Client: What is the target, and where does the binder sit?

Consultant: It is methionyl-tRNA formyltransferase from Helicobacter. The site is an exposed strand and the helices beside it. A 76-residue minibinder pairs its third strand with that strand and lays its first helix against the helices. Every structure and binding effect here comes from a computer prediction and its assessment of the interface, not from measurement.

Client: The target sequence is: MRLLFMGTSPFARIVLACLLDQRFEVIALFTQPSKPFGRTQALKHSATKEFLQRAHPHIPIFEPTKLDTPLIETIRTLKPDVIVVVAYGKILPQALLDIAPCLNLHGSILPQFRGASPMQEMILKDASEFGVSVIAMNAQMDAGDILGVARVKRKSYMNAEELGALLAPIGAQLLVEILRQPFKPMPQDHTQASYCAKITKQDGLVCFQEAKEVFLKALAYHPWPGVFLASGLKLFGVELVQEQGTHKEGVLLDLEQESALVGCAKGVLRIASVQAPSKQKMRTKAYMSGKRLKIGDVLG

The starting binder is: DDRRRILLRILRRIEEFLREFFGDDGDDDDRVSATVVRRDGKKTFTFDIDGLEITFRFPTSSDDDDEIFVVTEEDE

Here is the predicted structure of the unmutated complex.
Amino acid sequence: MRLLFMGTSPFARIVLACLLDQRFEVIALFTQPSKPFGRTQALKHSATKEFLQRAHPHIPIFEPTKLDTPLIETIRTLKPDVIVVVAYGKILPQALLDIAPCLNLHGSILPQFRGASPMQEMILKDASEFGVSVIAMNAQMDAGDILGVARVKRKSYMNAEELGALLAPIGAQLLVEILRQPFKPMPQDHTQASYCAKITKQDGLVCFQEAKEVFLKALAYHPWPGVFLASGLKLFGVELVQEQGTHKEGVLLDLEQESALVGCAKGVLRIASVQAPSKQKMRTKAYMSGKRLKIGDVLG
Amino acid sequence: DDRRRILLRILRRIEEFLREFFGDDGDDDDRVSATVVRRDGKKTFTFDIDGLEITFRFPTSSDDDDEIFVVTEEDE
Repeated sequence: MRLLFMGTSPFARIVLACLLDQRFEVIALFTQPSKPFGRTQALKHSATKEFLQRAHPHIPIFEPTKLDTPLIETIRTLKPDVIVVVAYGKILPQALLDIAPCLNLHGSILPQFRGASPMQEMILKDASEFGVSVIAMNAQMDAGDILGVARVKRKSYMNAEELGALLAPIGAQLLVEILRQPFKPMPQDHTQASYCAKITKQDGLVCFQEAKEVFLKALAYHPWPGVFLASGLKLFGVELVQEQGTHKEGVLLDLEQESALVGCAKGVLRIASVQAPSKQKMRTKAYMSGKRLKIGDVLG
Repeated sequence: DDRRRILLRILRRIEEFLREFFGDDGDDDDRVSATVVRRDGKKTFTFDIDGLEITFRFPTSSDDDDEIFVVTEEDE
């Protein structure tokens, strides 16, 4: 079985590595182009490209900016038996979908959370259960027939990075089992569909209204975009101490070693570290000392 | 049988990964159990790995309605 893989993210890298470790024939990788990164402007490769260059340098890598007709003809000449799509970041045109069965591994329990940020949305909704779905793709985003689902009950709160690292190998094994059998598609119940949007930097803006909402955002938006106050003060190591209790928004209630307890209109947070604009990240206690903030003052 | 072989294959890969994901916790002996249920055109594999419950569900068209129950002991 000749497998063409389309994927970009660290999540996709784990899946690609699993397929290769289980000896699937991956005939090519399609991934988002390398981009200049940081002060040096050195090219930063996608996670999947970086992995293949190191571990499987003979596999061809394609980095198209668009999926145009000449590229689609190139894919046709590769003669894939199946196309696997995992966190690729491009809409597949119908001409590409017509070449071979296109399977997509999606980071939610479909039909819930169709769209760009399903894992973050599961965290934001305080889900007691996480999961992934494999679909047979059609022209409608995340609406194709289900080939399999994996569910994981939550034991403890996880941030988005941890959740992705948990779900990727589970999703990879789900995909492996689907690929080893004739496909058995089952339609989604479209009346139960829900959608999530792509996350932007501004989504990380918080205020100290509800401690639990700030806590869930701190989990969902780790490592990016993070959470920050209107002042630009970034918050790190945000933990939920109490869901209830009424306080002045942002009031410093107590110190716990290097962390501060911060009151919300509803609840209490513990904040381990902060970062002011253009400054280094520091422990919250040290920040308070530098700003001459005391218990009873407002963290801002 | 093929069902047990599939179950063991999934179990080994997930167990190996969960050890890497959570890291070595010294004497943390993973407790593992697995159940296979086939009902109503679906095949469900349920795994409990050190209290983490994972369920795989696949559509199926027409197979025997056998239930296969597999229990994998921990620390053994």

What does I to T at position 6 do?

Consultant: Binder I6, in the first helix, only grazes target E177. The change is predicted to be neutral. Threonine makes the same marginal contact, so the starting design remains the reference, the best so far, on which each candidate is built.

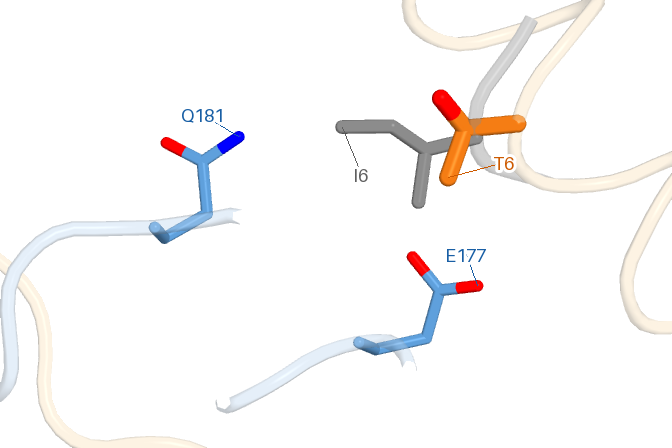
I to T at binder position 6, with the old side chain gray, the new one orange, and target E177 and Q181 blue. Only one of the repeated predictions is pictured each time, with dashes for its possible hydrogen bonds; some don't hold up in repeat predictions, and the text doesn't count them.

Client: And R to H at position 9?

Consultant: Binder R9, on the same helix, lies near the like charge of target R180. The candidate is level with the reference and is not kept. Histidine has no consistent partner, and relieving that repulsion seems to matter little.

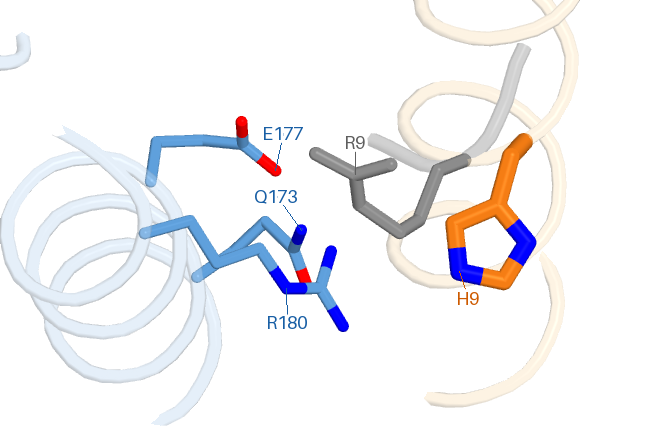
R to H at binder position 9, with target Q173, E177 and R180.

Client: What about I to K at position 6?

Consultant: Replacing the isoleucine that brushes target E177 is predicted to improve binding. Lysine forms a salt bridge with E177, probably because it has the reach and positive charge that isoleucine and threonine lack. This becomes the reference.

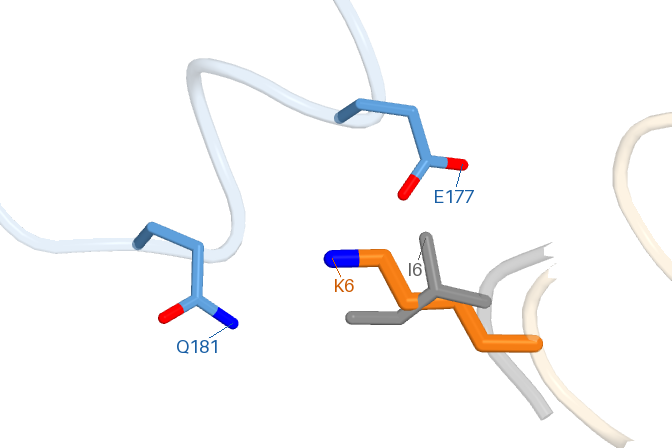
I to K at binder position 6, with target E177 and Q181.

Client: How does S to D at position 61 fare?

Consultant: Binder S61, in a loop, hardly reaches target K184. The change is predicted to be neutral and is dropped. Aspartate rests against K184 but forms no salt bridge, despite the opposite charges.

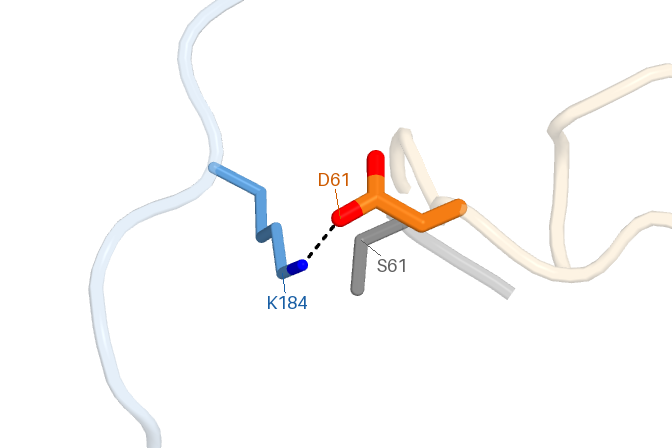
S to D at binder position 61, with target K184.

Client: And S to N at position 61?

Consultant: The same serine, at the edge of target K184, is replaced, and the score hardly moves. Asparagine lies against K184 and hydrogen-bonds to it, but such a bond may gain little over bonding to water. The reference keeps serine.

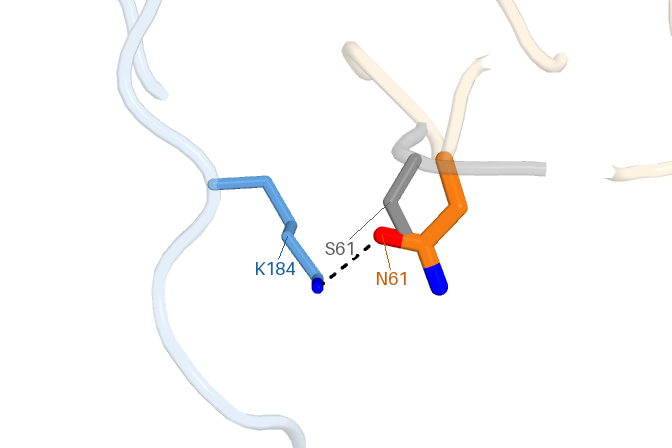
S to N at binder position 61, with target K184.

Client: What happens with K to F at position 6?

Consultant: Binder K6 holds the salt bridge to target E177. This candidate is inferior by the score. Phenylalanine touches E177 without pairing with its charge, and binder F21 loses contact with target L166. The missing bridge is the likely cause, and lysine stays.

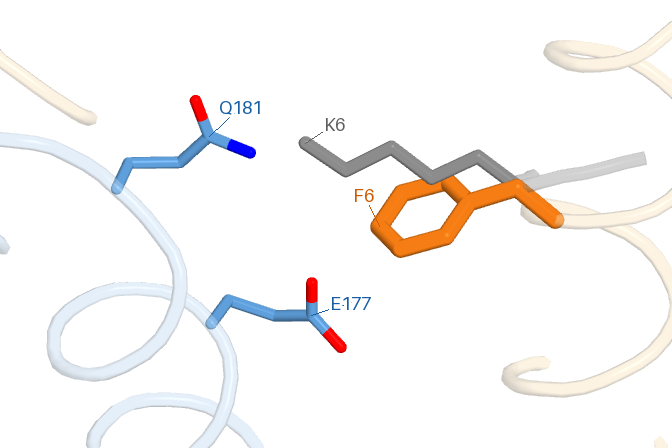
K to F at binder position 6, with target E177 and Q181.

Client: What about I to E at position 14?

Consultant: Binder I14, in the first helix, has no persistent target contact in the reference. The change is predicted to be strongly deleterious and is discarded. Glutamate meets target P169 and binder F17 gains target A165, but binder K6 and I10 both lose target E177. A charge beside a nonpolar surface may unsettle how the helix sits.

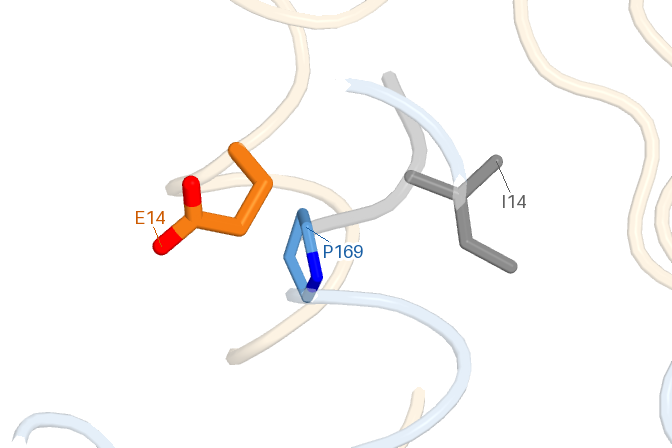
I to E at binder position 14, with target P169 and the old binder overlaid on the new pose.

Client: And F to Q at position 17?

Consultant: Binder F17, further along that helix, rests on target P169. The change is predicted to be neutral. Glutamine keeps that contact, and binder I14 picks up target Q173, so the ring appears dispensable. The reference stands.

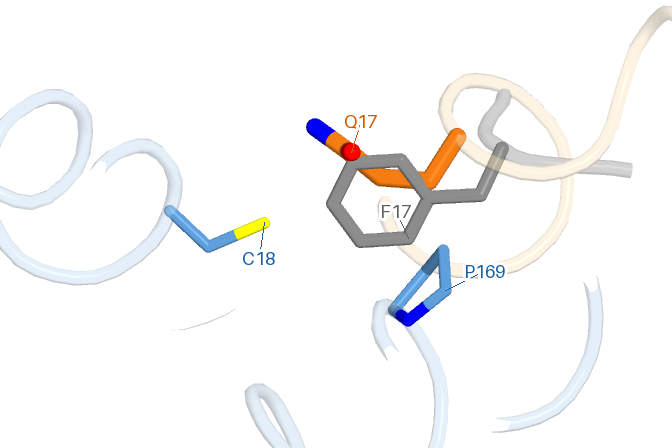
F to Q at binder position 17, with target C18 and P169.

Client: What does F to I at position 56 do?

Consultant: Binder F56, on the third strand, nestles among target A150, I170, Q173 and L174. The two designs are comparable by the score, so phenylalanine stays. Isoleucine keeps all those partners except A150, while contacts along the binder's helix rearrange. A smaller hydrophobic side chain apparently suffices.

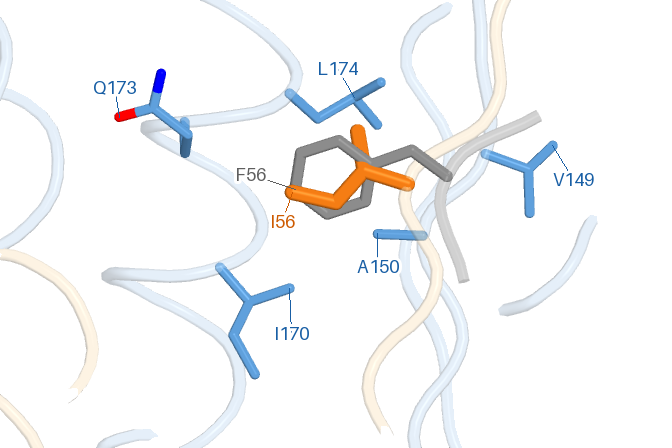
F to I at binder position 56, with target A150, I170, Q173 and L174.

Client: How about F to Y at position 21?

Consultant: Binder F21, in the first helix, touches target M158, A165 and L166. The change is predicted to be neutral, although the pose shifts. Tyrosine finds no stable partner, and binder K6 and I10 let go of target E177. Possibly compensating, binder R3 forms a salt bridge with target E162, and binder L7 meets target L166 and P169. The change is not carried forward.

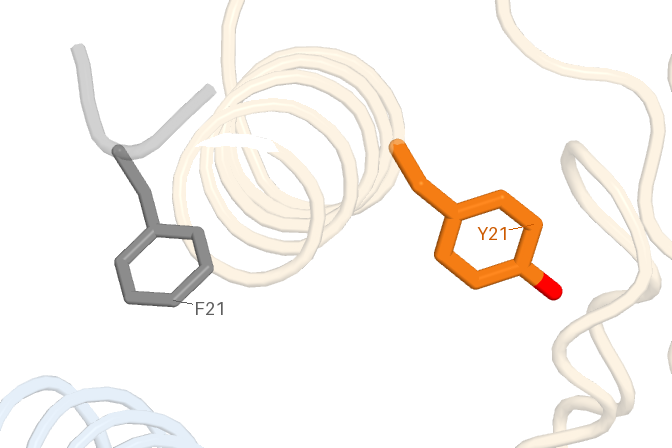
F to Y at binder position 21, with the old binder overlaid on the new pose and no target residue near enough to draw.

Client: And F to H at position 58?

Consultant: Binder F58, on the third strand, lies against target L174, E177 and I178. The change is predicted to impair binding severely, and is dropped. The binder cannot be placed reliably, so there are no contacts to interpret. Polar histidine plausibly suits this largely hydrophobic patch poorly.

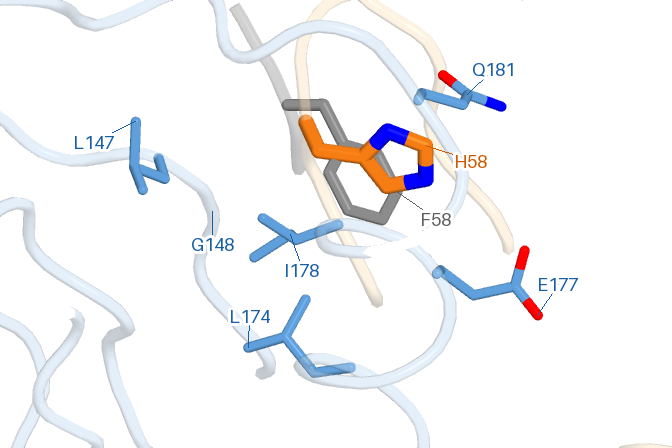
F to H at binder position 58, with target L174, E177 and I178.

Client: What about F to I at position 58?

Consultant: This replaces the same ring against target L174, E177 and I178. The candidate is superior by the score and becomes the reference. Isoleucine keeps those partners, and binder F45 and F56 now reach target E177, though binder F21 loses target L166. A compact nonpolar side chain may let its neighbours settle closer.

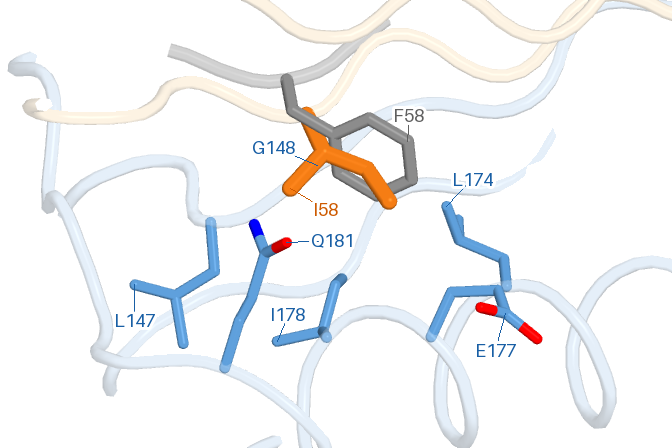
F to I at binder position 58, with target L174, E177 and I178.

Client: How does F to R at position 21 fare?

Consultant: In the current reference, binder F21 touches the target's I14 and A165. The change is predicted to be beneficial and joins the reference. Arginine retains only target I14, while distant binder P59 gains a backbone hydrogen bond to target Q181. The local contacts do not explain the gain.

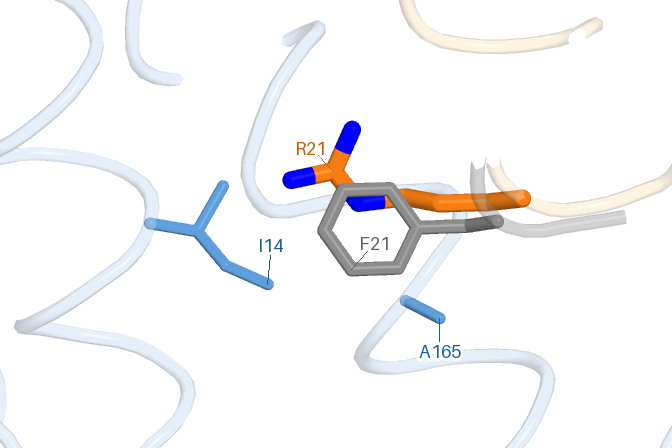
F to R at binder position 21, with target I14 and A165.

Client: And F to Y at position 56?

Consultant: Binder F56 now contacts target A150, I170, Q173, L174 and E177. The candidate is far inferior by the score and is set aside. Tyrosine hydrogen-bonds to the backbone of I170 but loses E177, as does binder I10, and binder P59 loses its bond to target Q181. Accommodating the hydroxyl probably costs more than its bond returns.

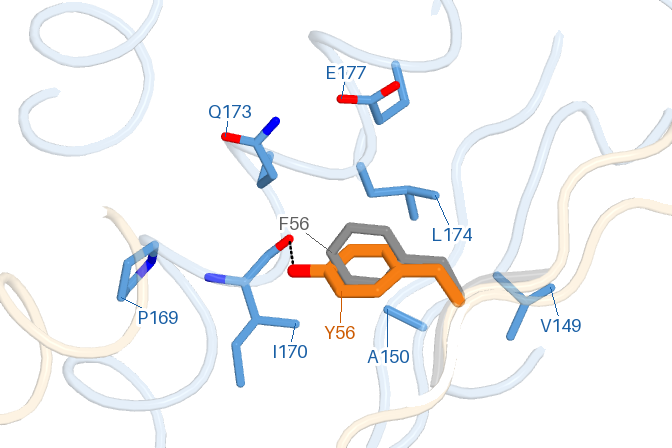
F to Y at binder position 56, with target A150, I170, Q173, L174 and E177.

Client: What about F to H at position 56?

Consultant: The starting point is again phenylalanine among target A150, I170, Q173, L174 and E177. The change is predicted to impair binding greatly, so the reference holds. Histidine loses I170 and E177, and the bond from binder P59 to target Q181 disappears. Since isoleucine is tolerated in an earlier reference, nonpolar character seems more important here than a ring.

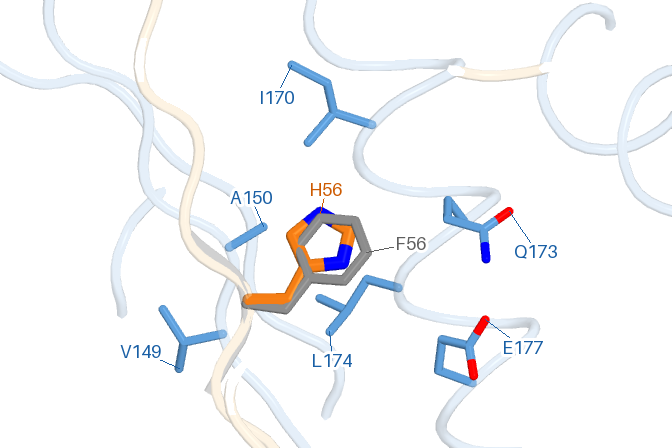
F to H at binder position 56, with target A150, I170, Q173, L174 and E177.

Client: And R to K at position 21?

Consultant: Binder R21 leans on the target's I14. The change is predicted to be neutral, and arginine stays. Lysine sits near the like charge of the target's R13, and binder P59 again loses its bond to target Q181, which suggests that bond alone is not decisive.

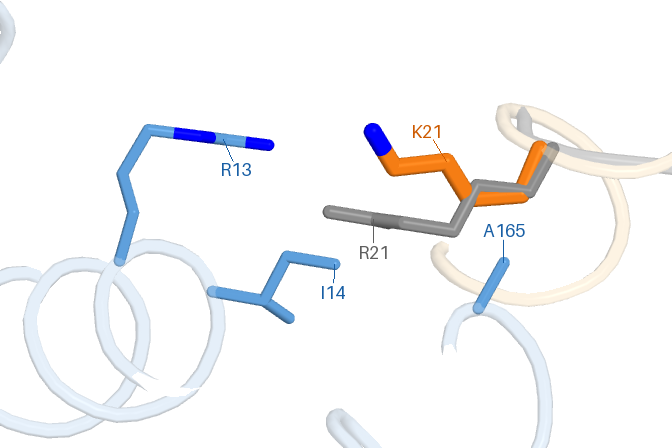
R to K at binder position 21, with target R13, I14 and A165.

Client: Which design is best overall?

Consultant: It carries I to K at position 6, F to R at position 21 and F to I at position 58. It is far superior to the start by the score, with a confidently predicted interface. Its sequence is: DDRRRKLLRILRRIEEFLRERFGDDGDDDDRVSATVVRRDGKKTFTFDIDGLEITFRIPTSSDDDDEIFVVTEEDE

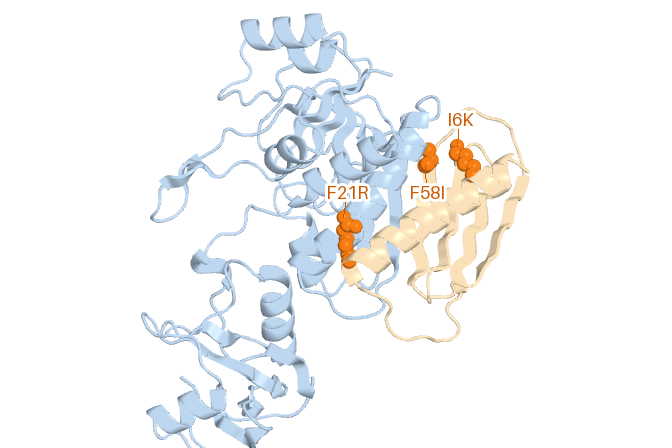
The final complex, with the target pale blue, the binder pale orange and the side chains that differ from the start as orange spheres.

Client: What does this target want from a binder?

Consultant: The predictions favor a paired strand with hydrophobic side chains beside it. Binder E53, T55 and R57 make backbone hydrogen bonds with target K153, R151 and V149, while binder L52 and I54 cover target V152, though no candidate tests these positions. Binder positions 56 and 58 do best with nonpolar residues around target L174: phenylalanine or isoleucine at 56, and isoleucine at 58.

On the binder's helix, the predictions favor lysine at 6, facing target E177, and arginine or lysine at 21, for unclear reasons. The changes tried at binder positions 9, 17 and 61 make little difference. The predictions argue against histidine at 56 or 58, tyrosine at 56, glutamate at 14, and trading the lysine at 6 for phenylalanine.